# Editing a minibinder against TsaE

The target is tRNA threonylcarbamoyladenosine biosynthesis protein TsaE from Hydrogenothermaceae.

Target sequence: MEEKVLVKNLKELESFTQDFSKRLKGNEVILLEGDLGAGKTTFTKYLLKALGVEEEVTSPTFGIMNQYEGKNFDIYHLDMYRINSFDISDFIGKGLVIIEWPKENIDYKNVYKITINQLEDDSRLFIIEGG

Starting binder: DDEELEELIAELRRFVRSPAELRAFVRVLRNSERVRRFALAFLRRQKRMARRRGRRVDGRIFVAYLAAALQQQ

Folding the sequences together gives this model.
Amino acid sequence: MEEKVLVKNLKELESFTQDFSKRLKGNEVILLEGDLGAGKTTFTKYLLKALGVEEEVTSPTFGIMNQYEGKNFDIYHLDMYRINSFDISDFIGKGLVIIEWPKENIDYKNVYKITINQLEDDSRLFIIEGG
Amino acid sequence: DDEELEELIAELRRFVRSPAELRAFVRVLRNSERVRRFALAFLRRQKRMARRRGRRVDGRIFVAYLAAALQQQ
């Protein structure tokens, strides 16, 4: 099922990520798609805050992956911009996996694909598939 | 530097059983300060989280991280 959410500003982003976080059980993979500047890392920062991460969330582009402790489960934040593949099988059942710049489909039942489109008025259209 | 490398190797030995694979990881860690720094930061973070929970570091996640880091070479 595909869902579309229009987000006009950071306050609406906060509300959206708070609502979305309630759907997460800690066994999902989120594939984040969008051009540079579309808001993938910003979305992740807000989502992790909603999931109870209290430390600073930073881009993992050069470090490949960061690990965070959420209120109810661990979160792994991966950036595939500089790598071609990643074996996710070791992460199944160990927490939420968020992947920026995904380069391959994930053969797994609990996958969200989120596409972030920046619109002309600087709002963001989030297209959410799966779950 | 030598202490950093020893810390990484000690953790790898717990989970990497293939001598050839271990040697390949060690070679990269010895020859790339960038990979060594990132791997150490990641491992130490895992250790802190594991300690707070009264658990051991999950070595499969560390090995998966390092295998991905090799692609940046």

All structures and binding outcomes here come from computation rather than experiment.

## Helices 3 and 4 along the target's strand and loops

Q: Binder helix 3 takes F to L at position 38 and R to N at position 45. F38 rests on target F62 and G63, while R45 pairs with target E55 and hydrogen-bonds to the Q67 backbone. What follows?

A: The variant is a better predicted binder and becomes the parent sequence. L38 only grazes its neighbours, N45 keeps the backbone bond, binder R48 takes over E55, and binder M49 reaches target Y68. Smaller side chains may let the helix settle, though neither edit is tested alone.

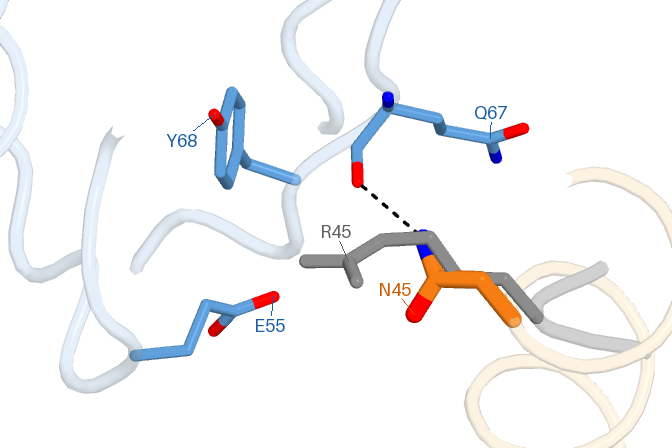
R to N at position 45 beside target E55, Q67 and Y68, with the old side chain gray, the new one orange and target residues blue. The close-ups each come from a single predicted structure, whose polar contacts are dashed; the text follows the consensus of the predictions, so the two can differ.

Q: In helix 4, binder Q71 lies against target I83 and hydrogen-bonds to the backbone of N84 and S85. What does Q to V at position 71 do?

A: It gives a far poorer predicted binder, so the parent sequence stays. V71 makes no lasting contact, probably because its short, nonpolar side chain cannot bond to this loop.

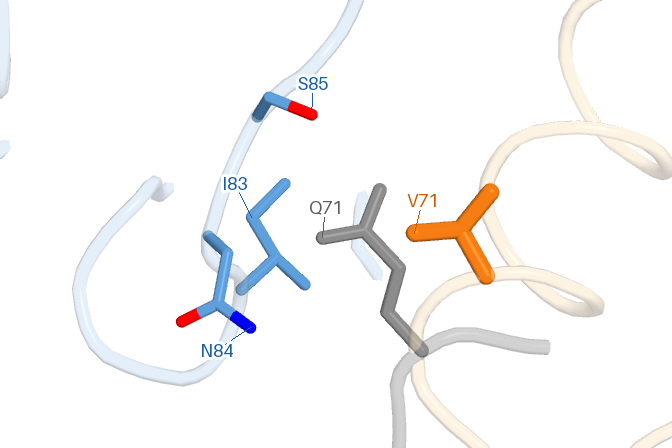
Q to V at position 71, with target I83, N84 and S85.

Q: Next door, binder Q72 touches target I64. How does Q to L at position 72 fare?

A: This is a better predicted binder, and the edit is kept. L72 contacts target I64, R82 and I83, suggesting that a nonpolar side chain suits the patch, even though binder R34 comes near the like-charged R82.

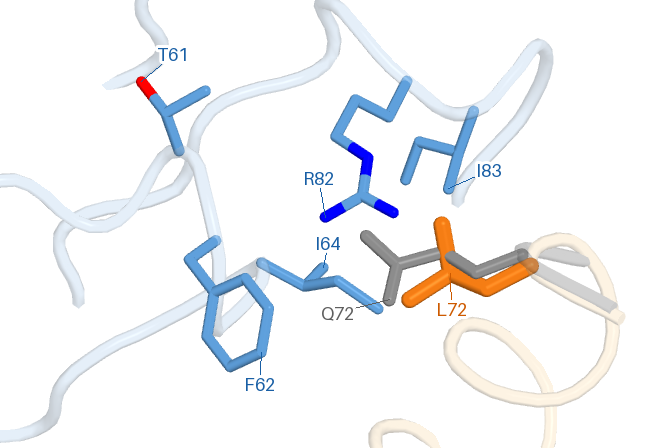
Q to L at position 72, with target I64, R82 and I83.

Q: Binder R37 has no stable target contact, whereas Y65 in helix 4 hydrogen-bonds to the target's G63 backbone and leans on M65. What about R to Q at position 37 with Y to N at position 65?

A: The pair makes a far poorer predicted binder and is dropped. The binder can no longer be placed reliably on the target. Losing the tyrosine's reach and ring is the likelier cause, but the edits are not separated.

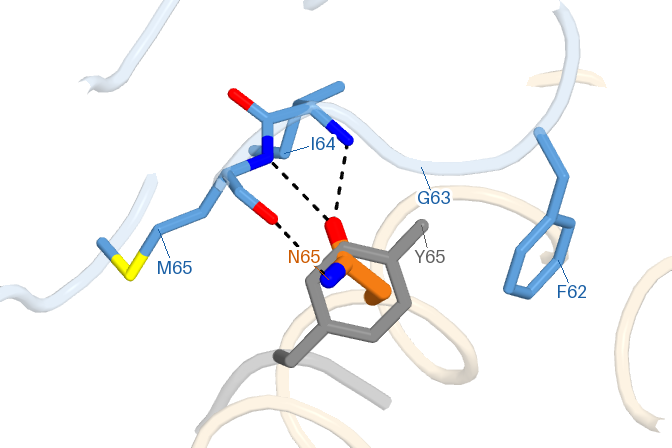
Y to N at position 65, with target F62, G63, I64 and M65.

Q: Binder A68, in helix 4, sits against target I64 and F86. What comes of A to L at position 68?

A: A better predicted binder results and becomes the parent sequence. L68 meets target I64 and I83, binder Y65 gains I64, and binder A64 replaces R60 in packing against target D90. Leucine plausibly fills hydrophobic space that alanine leaves open.

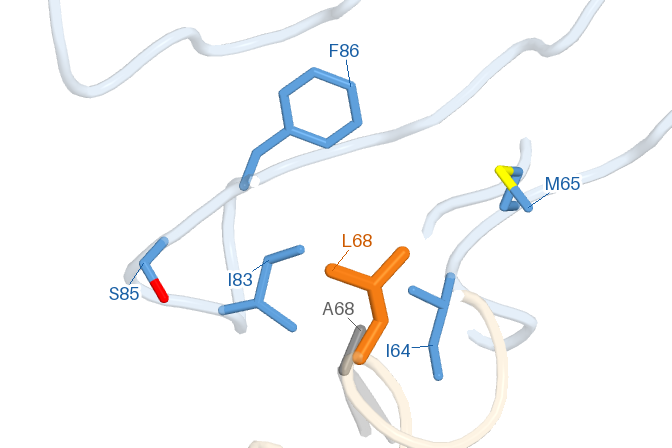
A to L at position 68, with target I64, I83 and F86.

Q: Binder R48, in helix 3, forms a salt bridge with target E55. What happens with R to F at position 48?

A: Predicted binding is about the same, and R48 stays. F48 finds no steady partner, and binder Y65 loses target I64. The salt bridge apparently contributes little.

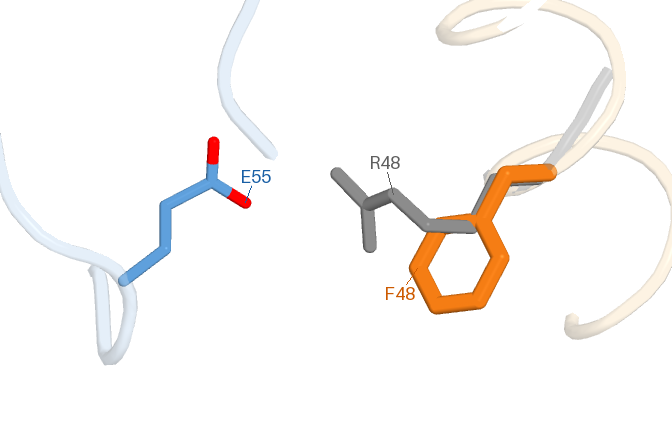
R to F at position 48, with target E55.

Q: Helix 4 takes I to Q at position 61 and Q to L at position 71. Binder I61 nestles against target Y76, F91 and K94, while Q71 holds the target's I83 to S85 loop. What is the result?

A: The variant is a far poorer predicted binder and is set aside. No dependable bound arrangement emerges. A polar group facing aromatic rings and the loss of the loop's hydrogen bonds could both contribute.

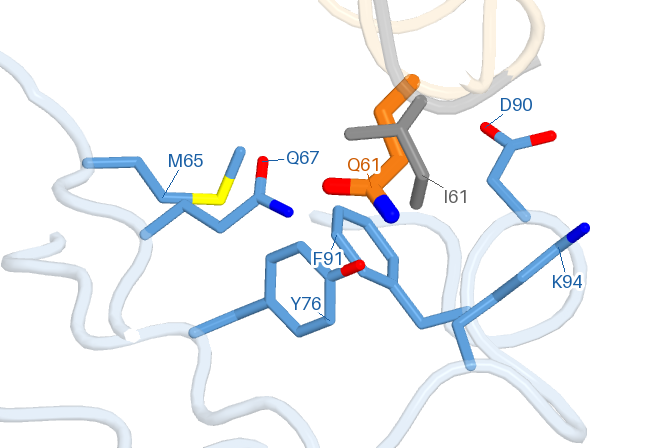
I to Q at position 61, overlaid on the parent's pose, with target Y76, F91 and K94.

Q: Binder Y65 now touches target I64 and M65 and bonds to the G63 backbone. How does Y to P at position 65 compare?

A: It is a far poorer predicted binder, with no trustworthy placement, so Y65 remains. Proline removes the aromatic ring and hydroxyl and may also distort helix 4.

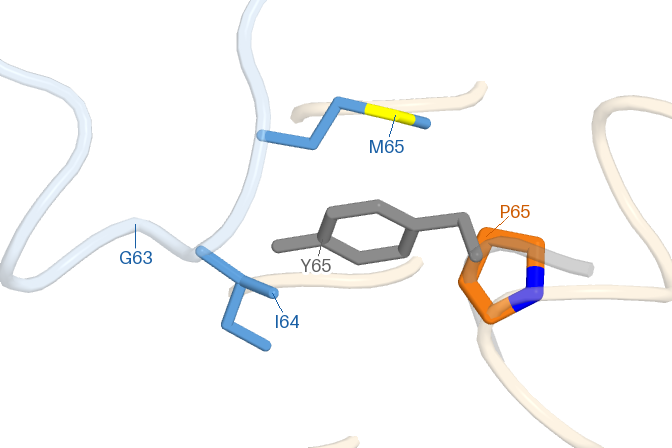
Y to P at position 65, overlaid on the parent's pose, with target G63, I64 and M65.

Q: Binder L72 currently rests on target I64 and R82. What does L to K at position 72 bring?

A: Lysine makes a poorer predicted binder and is not kept. K72 touches target I64, R82 and I83 and bonds to the T61 and G63 backbone, but binder Y65 loses its G63 bond and binder Q71 its I83 packing. Competition for G63, or positive charge beside R82, may outweigh the new bonds.

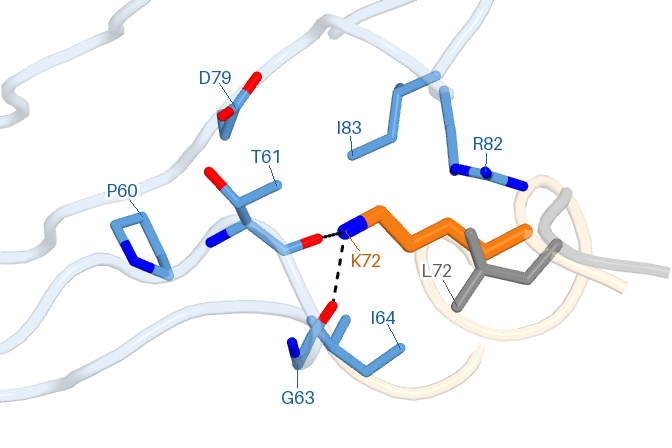
L to K at position 72, with target T61, G63, I64 and R82.

## Around target Q67 to D74, and the binder's scaffold

Q: In helix 3, binder M49 lies across target Q67, Y68 and E69. What is the effect of M to I at position 49?

A: The variant is a better predicted binder and is carried forward. I49 touches the same residues, while binder L68 gains target M65. These contacts do not clearly explain the improvement.

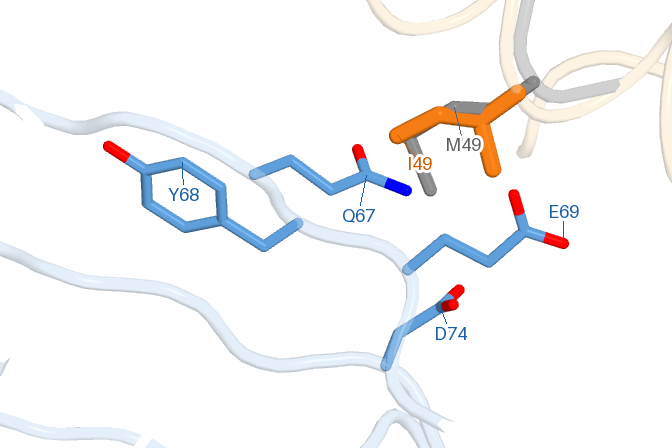
M to I at position 49, with target Q67, Y68 and E69.

Q: Binder Q46 in helix 3 only brushes target Q67, as A69 in helix 4 does target I64. What about Q to H at position 46 with A to L at position 69?

A: Together they yield a better predicted binder, the new parent sequence. H46 hydrogen-bonds to target Q67, while L69 just skims target G63 and I64. Binder R48 gains a salt bridge to target E69, and binder R53 leaves E69 and bonds to the target's F73 backbone. The histidine's bond may help, but its share is unknown.

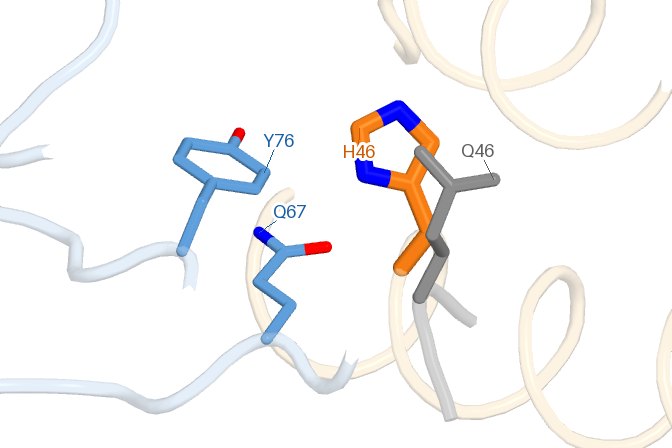
Q to H at position 46, with target Q67 and Y76.

Q: Binder I9, in helix 1, has no persistent target contact. What follows from I to E at position 9?

A: Predicted binding is essentially unchanged, and I9 stays. E9 also has no target partner, which probably explains the indifference.

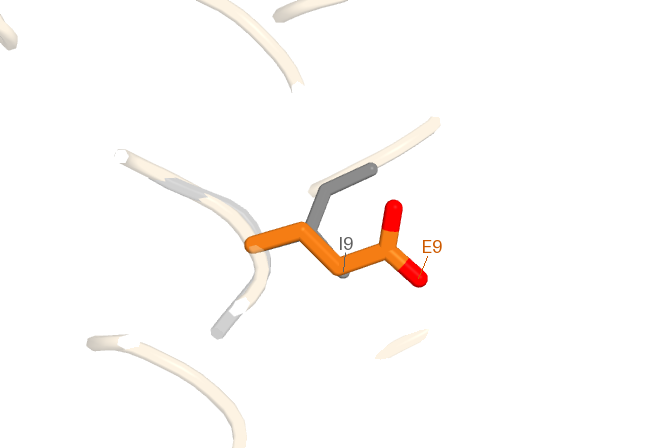
I to E at position 9, with no target residue near enough to draw.

Q: Binder H46 bonds to target Q67. Binder R53 pairs with target D74, rests on F73 and bonds to the G70 and F73 backbone. How do H to P at position 46 and R to Y at position 53 fare?

A: They produce a far poorer predicted binder and are discarded. Its position on the target is uncertain. Proline may disrupt helix 3 and tyrosine cannot form the salt bridge, so either could be responsible.

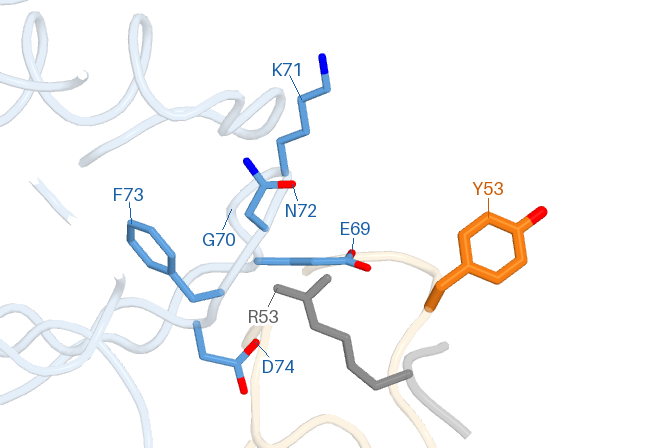
R to Y at position 53, overlaid on the parent's pose, with target G70, F73 and D74.

## Helix 4 beside target I83 to F91

Q: Binder Q71 touches target I83 and bonds to the N84 and S85 backbone and the S85 side chain. What does Q to E at position 71 do?

A: The result is a poorer predicted binder, so Q71 stays. E71 makes only glancing contact with the loop. Glutamate matches glutamine in size but, like valine and leucine, lacks a side-chain hydrogen-bond donor, which this site seems to need.

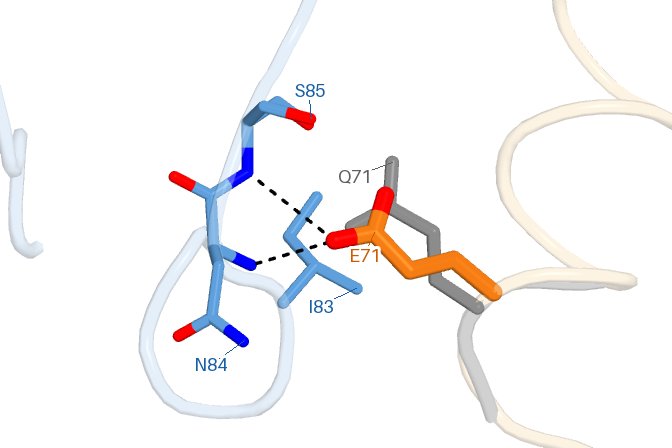
Q to E at position 71, with target I83, N84 and S85.

Q: Binder R60 pairs with target D90, and binder Y65 engages target G63 and M65. What happens with R to Y at position 60 and Y to L at position 65?

A: This variant is a far poorer predicted binder and is not adopted. No reliable complex is modelled. The edits remove the groups behind a salt bridge and a hydrogen bond, and either loss could matter, although every replacement of Y65 accompanies a steep decline.

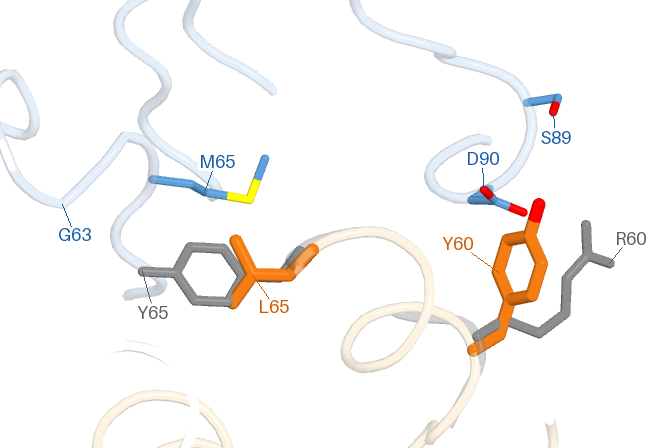
R to Y at position 60 and Y to L at position 65, overlaid on the parent's pose, with target G63, M65 and D90.

Q: Binder A64 sits against target D90 and F91. How does A to S at position 64 compare?

A: It is a comparable predicted binder, and A64 is retained. S64 keeps the F91 contact and hydrogen-bonds to D90, perhaps only repaying the cost of shedding water.

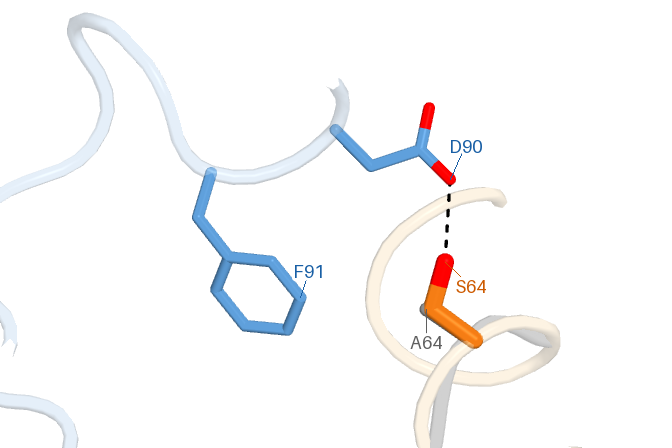
A to S at position 64, with target D90 and F91.

## The whole interface

The best design carries L38, N45, H46, I49, L68, L69 and L72, and is a far better predicted binder than the start.

Final binder: DDEELEELIAELRRFVRSPAELRAFVRVLRNSERVRRLALAFLRNHKRIARRRGRRVDGRIFVAYLALLLQLQ

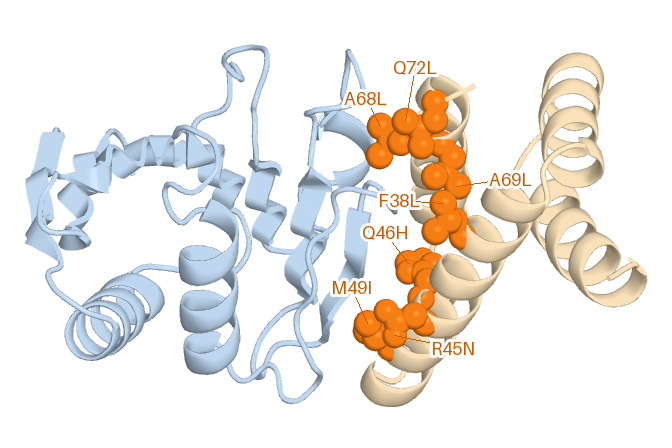
The final complex, with the target pale blue, the binder pale orange and side chains that differ from the start as orange spheres.

On binder helix 4, the predictions favor tyrosine at 65 and glutamine at 71, each combining packing with hydrogen bonding to the target's backbone. They also favor leucines at 68 and 72 around target I64, and probably a hydrophobic residue at 61 against target Y76 and F91.

On helix 3, they favor isoleucine at 49 over target Q67 to E69. Binder L38, N45 and H46, along with R53 facing target D74, are supported only by paired edits. Positions 9, 48 and 64 tolerate the replacements tried.

The predictions argue against proline in either contact helix, lysine at 72, and giving up the tyrosine at 65 or the amide at 71.